# Tuning a minibinder against an iron-sulfur cluster assembly protein

The target, an iron-sulfur cluster assembly protein from Pseudomonadaceae: MAVPNELARQAETALAEWIDPLLGRDLLSIGAITKLEAFTFRLFVDVELGFPAASHAPLLTRELERHLLTRTQAKAVKVSVSWTVNAVNAGDWLANCGNDSQG

The starting design, a 74-residue minibinder: SREEKYRRLAKLLLDGAKQGGPAALIVVAEIVKRNANSPKEMKEFEEYIEGMPEKERKIAKARLKLAKEVIAAQ

Co-folded model of the target and the binder:
């Protein structure tokens, strides 16, 4: 059975493997993962996106929770997705996505 | 699948219309560019949009026109 630190490592590996079908990138490489915590066999993941995601967020939540449950020893996963879109951060978000888009 | 990509991309156009503002248009336009970056892909995406229900189709077409203008200004 995984200890909490090992579960977090498993989760990080699993997050790197999963490619968002809209973005063509994993969420770690674009800097979208703002919290990754493991406690016992539970995972808590916060995702912040840089684009309007009212439709994408529930799909991402479902797909990512499924992926983490499949690829880690977690018994429960909670993924929380939010988005922030503003002129200050739009350039940074686009640069992160563009520089590694075919990674 | 390609159809699933276009479905999500069309939903992005709708979300961008709801959020509004220039920052939303800029980031949406870039995502559109990356997902439909050839004339063939853009035509396929436009054909997908033509199959949408009328309310969503009108919004998606209007937002795509704006996104194309942003892309062209680069």
């Amino acid at each position: 059975m995984a200890v909490p630190n090992e579960l977090a490592r498993q989760a990080e590996t699993a997050l790197a493997e999963w490619i968002d079908p809209l973005l063509g990138r994993d969420l770690l490489s674009i800097g979208a993962i703002t919290k990754l915590e493991a406690f016992t066999f539970r995972l808590f993941v916060d995702v912040e996106l840089g684009f309007p995601a009212a439709s994408h967020a529930p799909l991402l939540t479902r797909e990512l929770e499924r992926h983490l449950l499949t690829r880690t020893q977690a018994k429960a996963v909670k993924v929380s997705v939010s988005w922030t879109v503003n002129a200050v951060n739009a350039g940074d978000w686009l640069a992160n996505c563009g520089n590694d888009s075919q990674g | 699948s390609r159809e699933e990509k276009y479905r999500r991309l069309a939903k992005l156009l709708l979300d961008g219309a709801k959020q509004g503002g220039p920052a939303a248009l800029i980031v949406v336009a870039e995502i559109v560019k990356r997902n439909a970056n050839s004339p063939k892909e853009m035509k396929e995406f436009e054909e997908y949009i033509e199959g949408m229900p009328e309310k969503e189709r009108k919004i998606a077409k209007a937002r795509l026109k704006l996104a194309k203008e942003v892309i062209a200004a680069q």

The site combines target loops around P21–L23, G50–S55 and V85–A87 with helical residues including L59, E63, A90, L94 and C97. The binder's helix 1 runs past target P21, F51, P52 and S55, while its helix 2 lies against L22, F51 and L94. All structures and binding effects here come from computation, not experiment.

Each trial mutates the running best, initially the starting design. Mutations are carried forward only when the variant takes over that role.

## Binder position 34 and the start of helix 1

In the first trial, the R34->Y variant's predicted affinity sinks far below the running best. Binder R34, on helix 2, hydrogen-bonds to the backbone of target L94 and C97 and rests against C97 and G98. With tyrosine, no reliable bound arrangement emerges. A rigid ring may be hard to fit where a flexible chain lay.

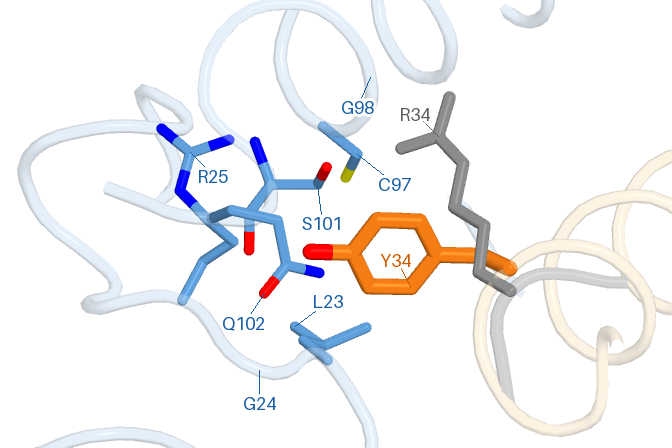
R34->Y overlaid on the earlier design's pose near target R25, C97 and G98, with the old side chain gray, the new one orange and target residues blue. Here and below, any dashes link polar atoms that lie close in one sampled model; some don't hold up in repeat predictions, and the text doesn't count them.

In the R34->G variant, the bond with the target is predicted to be about as strong as in the running best. Glycine gives up the arginine's hydrogen bonds and only grazes target G98. Those bonds therefore seem to add little overall, and their loss alone cannot explain the tyrosine result.

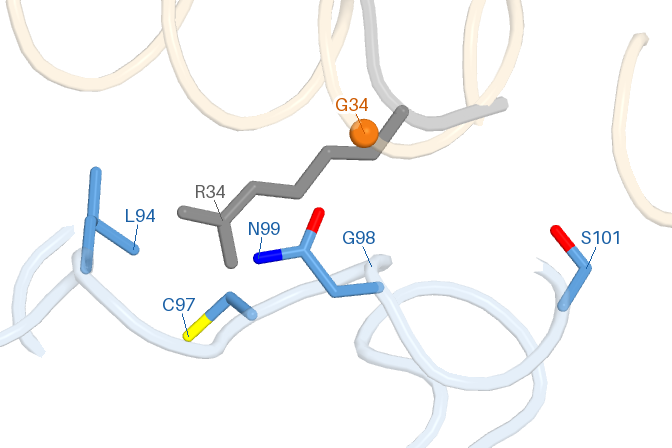
R34->G with target L94, C97 and G98.

When you put E3->R into the binder, predicted affinity for the target rises. Neither side chain makes a lasting target contact from this spot early in helix 1, so contacts do not explain the gain. The charge reversal might act through long-range electrostatics or the binder's own fold. E3->R joins the running best.

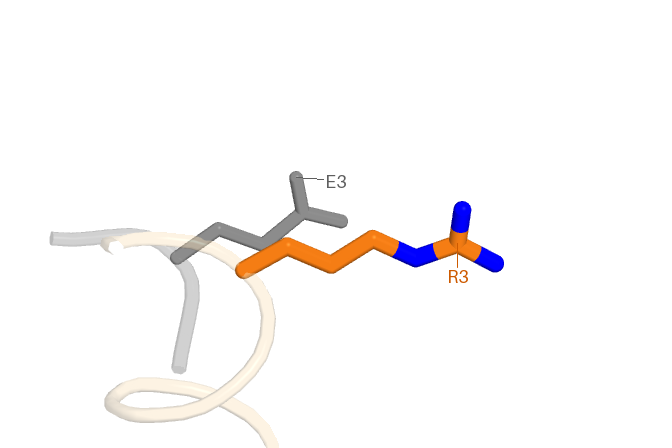
E3->R, with no target residue near enough to draw.

Binding with R34->L is predicted to worsen sharply. In the running best, binder R34 packs against target C97 and hydrogen-bonds to its backbone, while sitting near the like charge of target R25. Leucine would remove that repulsion, yet the variant finds no dependable pose. Since glycine was tolerated earlier, the cause is unclear.

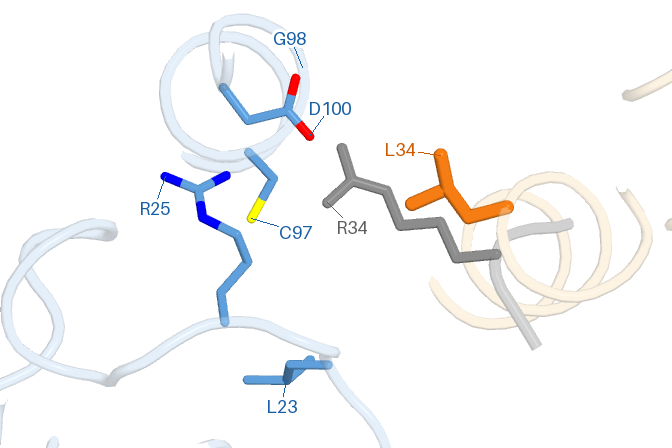
R34->L overlaid on the earlier pose, near target L23, R25 and C97.

## The middle of helix 2

The I26->P variant's modelled affinity drops below the running best. Binder I26 only brushes target L94, and proline brushes A90 and G91 instead. Binder Q19 gains packing on target W83 but loses V85, while binder A23 and V27 lose target N86 and L94, respectively. Proline cannot donate a helical backbone hydrogen bond, so it may distort helix 2 and shift its neighbors.

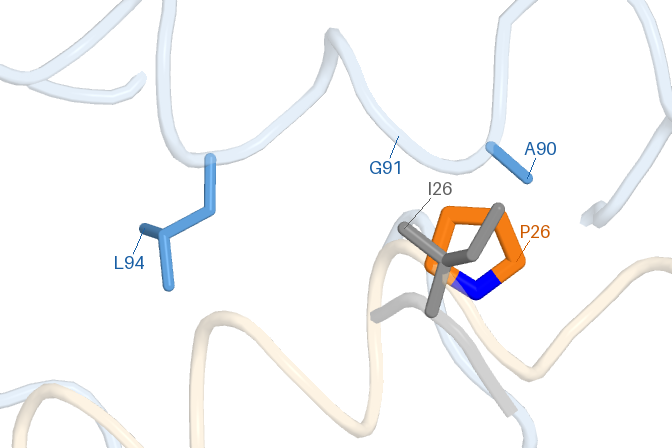
I26->P with target A90, G91 and L94.

In the V27->L variant, the predicted bond with the target is much weaker than in the running best. Binder V27 nestles among target F51, A90, W93 and L94; leucine keeps these except W93. Binder I31 also loses W93, binder A24 loses target P52, and binder R34 moves its hydrogen bond from target C97 to L94. The longer side chain probably props the helix out of a snug hydrophobic seat.

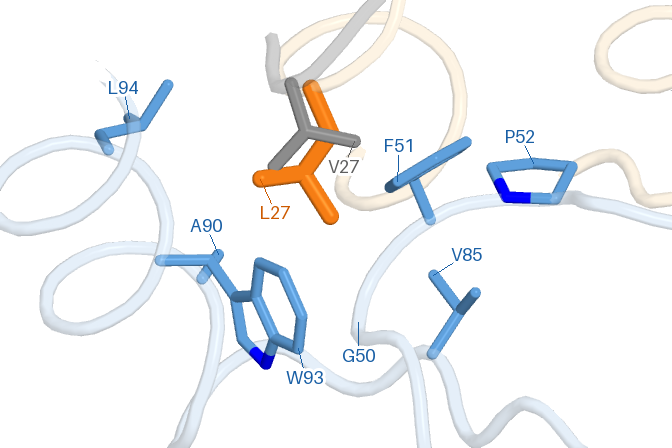
V27->L among target F51, A90, W93 and L94.

## Helix 1 and the target's loops

When you put R8->Y/L9->I into the binder, computed affinity falls. Binder R8 lies against target P21 and L59 and forms a salt bridge with E63. Tyrosine packs on L22 and L59 but has no charge to pair with the glutamate. Isoleucine at binder position 9 only skims target L22, where leucine made firm contact. Either loss could be responsible.

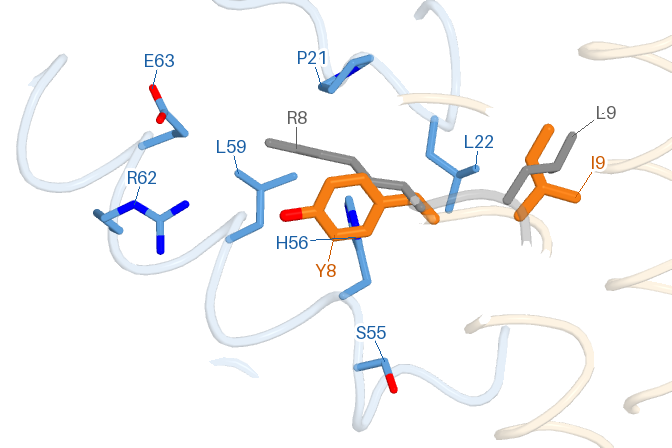
R8->Y/L9->I with target P21, L22, L59 and E63.

Binding with D15->F is expected to worsen greatly. Binder D15 tucks against target P52, A54 and S55, hydrogen-bonding to the backbone of A54 and S55 and to the serine side chain. Phenylalanine is bulkier and can make none of these bonds, which plausibly explains why the variant has no convincing pose.

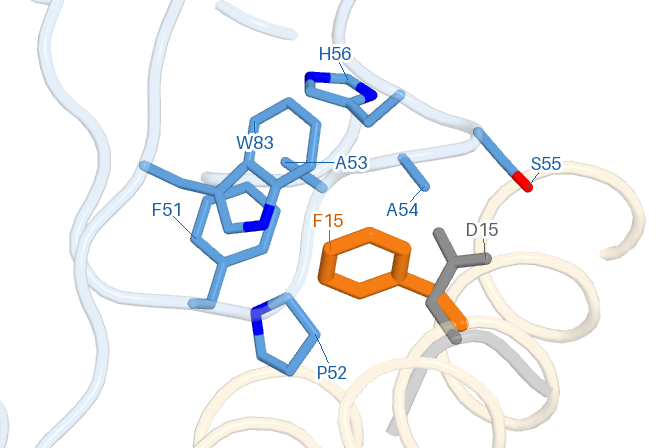
D15->F overlaid on the earlier pose, beside target P52, A54 and S55.

The R8->K/I26->S variant's predicted affinity lands far below the running best, and its placement on the target is uncertain. Lysine keeps the charge but may not reproduce arginine's reach to target E63 or its packing on P21 and L59. Serine replaces a residue that hardly meets target L94, but it favors helices less. The trial cannot separate these effects.

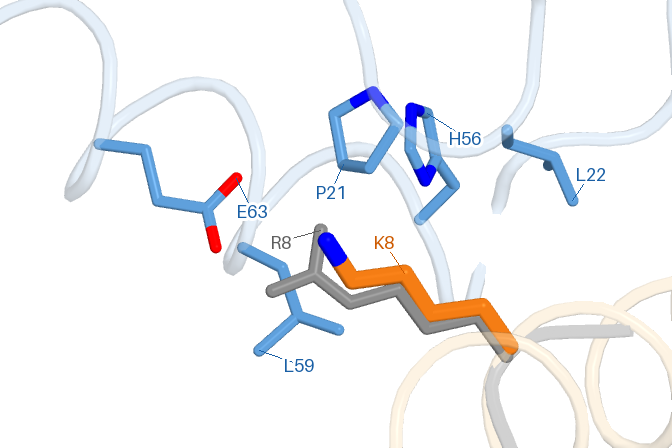
R8->K overlaid on the earlier pose, near target P21, L59 and E63.

## Helix 4 and the rim of the site

In the L66->K variant, the bond with the target is predicted to be much stronger than in the running best. Binder position 66, on helix 4, has no persistent target contact with either residue. Elsewhere, binder Q19 and A24 lose their packing on target V85 and P52, so the contacts offer no explanation. An effect on the binder's fold or overall charge is possible. L66->K is carried forward alongside E3->R.

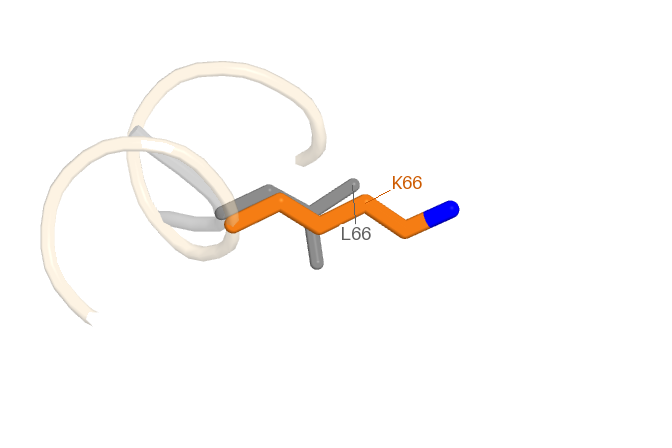
L66->K, with no target residue within drawing range.

When you put K11->E/A23->Q into the binder, modelled affinity roughly holds. Binder position 11 stays against target S55 despite the charge reversal, and glutamine at 23 contacts target A87 where alanine met N86. Binder Q19 regains target V85, while binder L9 loses target L22. Both positions seem accommodating, though opposite effects could be cancelling. The pair is not kept.

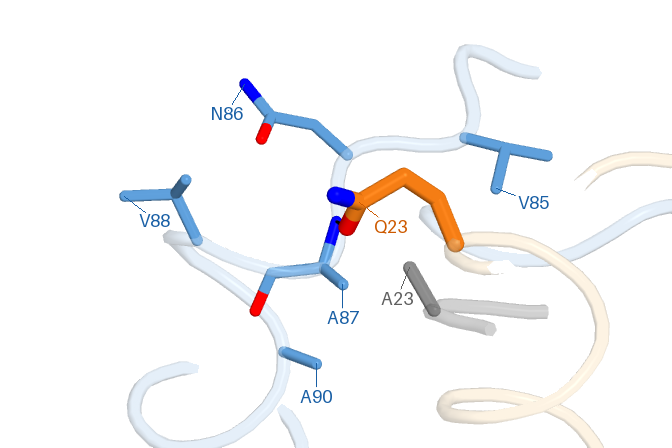
A23->Q with target V85, N86 and A87.

## Helix 2 beside target L94 and C97

Binding with R34->L, now in the E3->R/L66->K background, is predicted to stay about level. Here the arginine packs on target C97 near the positive R25, without its earlier hydrogen bond. Leucine sheds both the packing and the repulsion and lightly touches target L23, against which binder I31 now packs. The same mutation was very costly before L66->K, so its effect appears to depend on the rest of the binder.

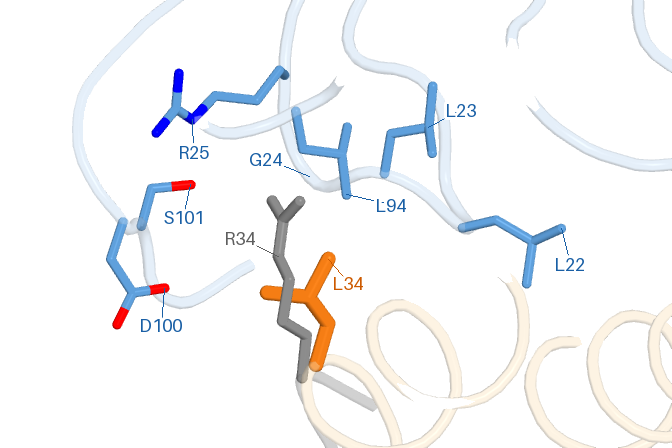
R34->L with target L22, L23 and R25.

The E30->N/R34->L variant's predicted affinity climbs above the running best. Asparagine rests on target L94 as glutamate did, and leucine now packs on C97 without placing a charge near R25. Binder Q19, I31 and N35 gain packing on target V85, L23 and L22, respectively. Since R34->L alone was neutral in this background, E30->N seems to make the difference, though perhaps only in partnership with leucine. Neutral side chains may suit this hydrophobic patch better. Both mutations enter the running best.

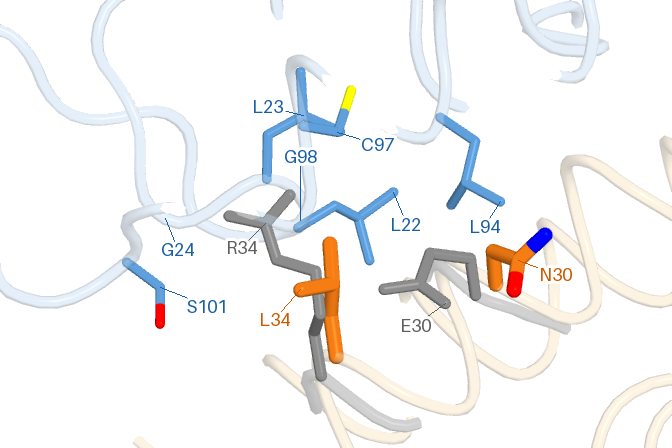
E30->N/R34->L with target L22, L23, L94 and C97.

In the L34->I variant, the computed bond with the target is about as strong as in the running best. Isoleucine sits against target C97 just as leucine does, suggesting that this contact is indifferent to where the side chain branches. Leucine stays.

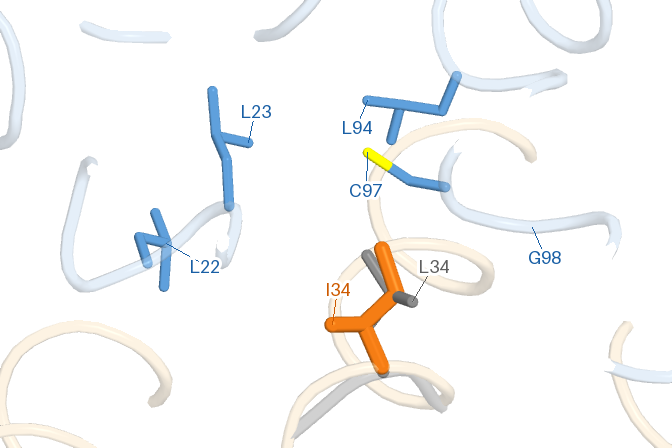
L34->I with target L94, C97 and G98.

## Along the target-facing side of helix 1

When you put L9->E/A23->G into the binder, predicted affinity falls steeply. No trustworthy pose remains. Glutamate puts a charge where binder L9 met the hydrophobic target L22. Glycine removes the methyl group that touched target N86 and may loosen helix 2. Either change, or both, could be to blame.

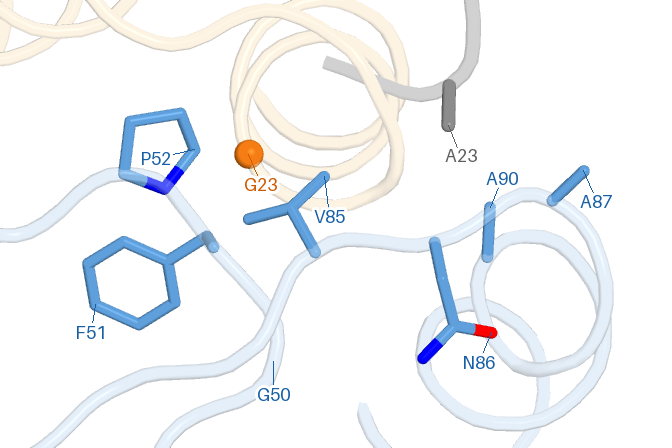
A23->G overlaid on the earlier pose, near target V85, N86 and A87.

Binding with L12->Y is predicted to deteriorate badly. Binder L12 presses against target F51 near the center of the interface, and the tyrosine variant cannot be placed with confidence. A larger ring with a polar hydroxyl probably does not fit this nonpolar space.

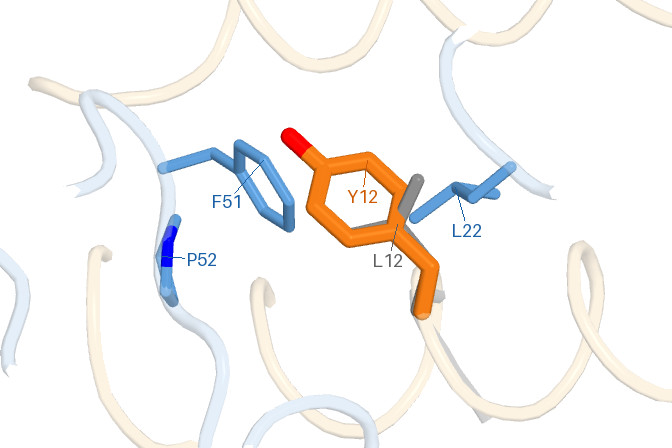
L12->Y overlaid on the earlier pose, with target L22, F51 and P52.

The D15->N variant's expected affinity sinks far below the running best, again without a reliable pose. Asparagine is nearly the size of aspartate, so bulk is an unlikely cause. It removes the charge and swaps an accepting oxygen for a donating amide group. The hydrogen bonds to target A54 and S55 appear to need the carboxylate.

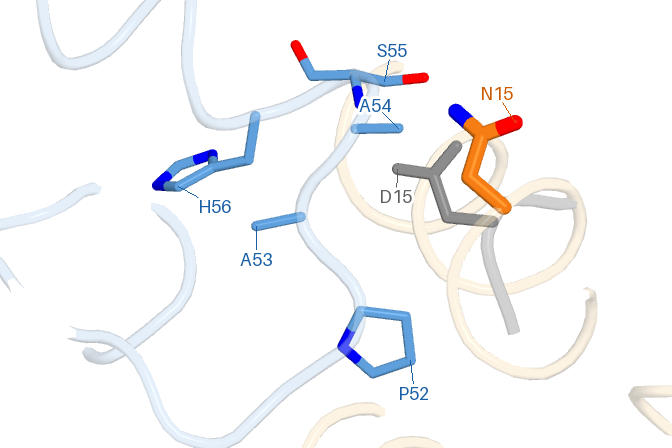
D15->N overlaid on the earlier pose, beside target A54, S55 and H56.

In the K5->M/R7->I variant, the predicted bond with the target is far weaker than in the running best. Binder K5 only grazes target P21 and L22, and binder R7 has no consistent contact, so the contacts do not explain why the pose becomes uncertain. Replacing two positive residues with hydrophobic ones may disturb the binder's charge balance or helix 1 itself.

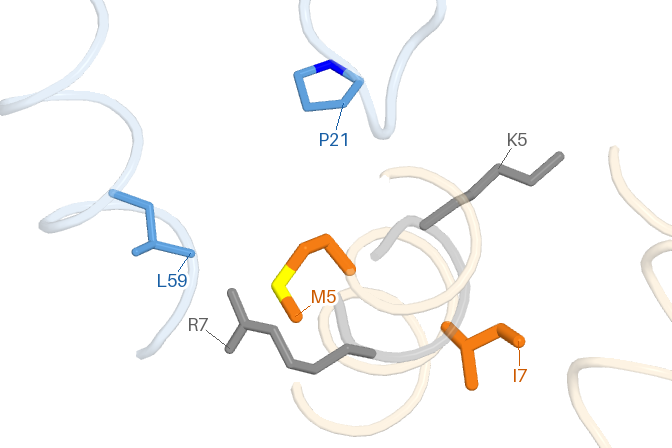
K5->M/R7->I overlaid on the earlier pose, near target P21 and L59.

When you put D15->T into the binder, computed affinity plunges and no well-defined complex is found. Threonine can hydrogen-bond, but its short, branched, neutral side chain probably cannot replace aspartate's network with target A54 and S55. Like phenylalanine and asparagine, it lacks the carboxylate.

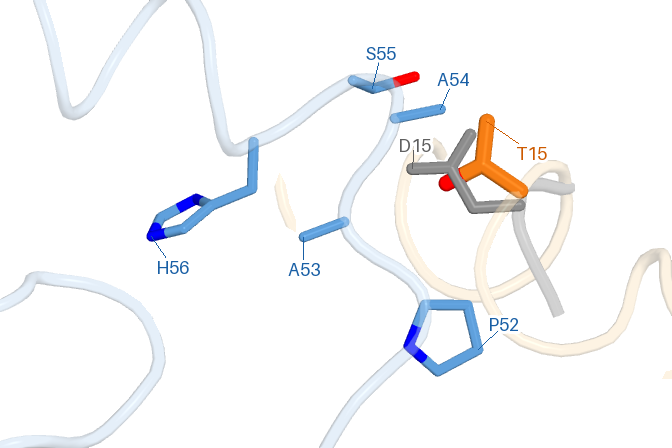
D15->T overlaid on the earlier pose, beside target P52, A54 and S55.

## The whole interface

The best design overall carries E3->R/E30->N/R34->L/L66->K. It is predicted to bind far better than the starting design, with a confidently modelled interface.

Its sequence: SRREKYRRLAKLLLDGAKQGGPAALIVVANIVKLNANSPKEMKEFEEYIEGMPEKERKIAKARLKKAKEVIAAQ

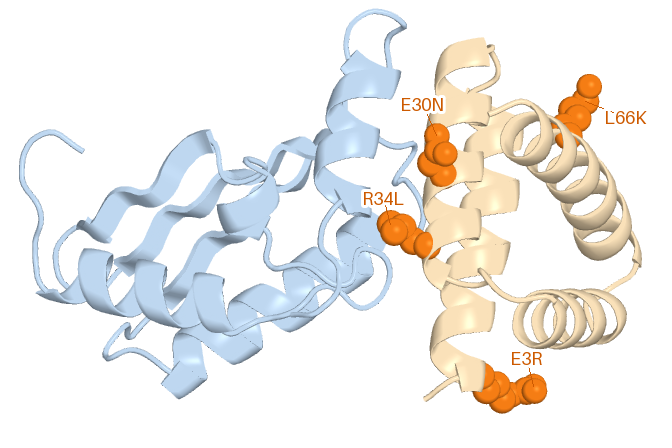
The final complex, with the target pale blue, the binder pale orange and side chains that differ from the start as orange spheres.

## What this target wants from a binder

The predictions favor a polar anchor beside a closely fitted hydrophobic patch. The anchor is aspartate at binder position 15, bonded to target A54 and S55, and even asparagine is a poor substitute. Around target F51, they favor leucine at binder position 12 and valine at 27, with larger replacements to be avoided. Binder V28 and I31 extend that packing, and binder N35 bonds to the backbone of target L22, though these were never varied.

Binder R8, paired with target E63, and binder L9, against target L22, look worth keeping, although they were changed only in double mutants. Near target L94 and C97, the predictions favor neutral asparagine at binder position 30 together with leucine or isoleucine at 34.

Away from the interface, they favor arginine at binder position 3 and lysine at 66, for reasons the contacts leave open. They disfavor proline at 26, tyrosine at 34, and hydrophobic replacements for K5 and R7 together. Position 34 adds a general lesson: a mutation with a poor prediction in one background can belong to an improved design in another.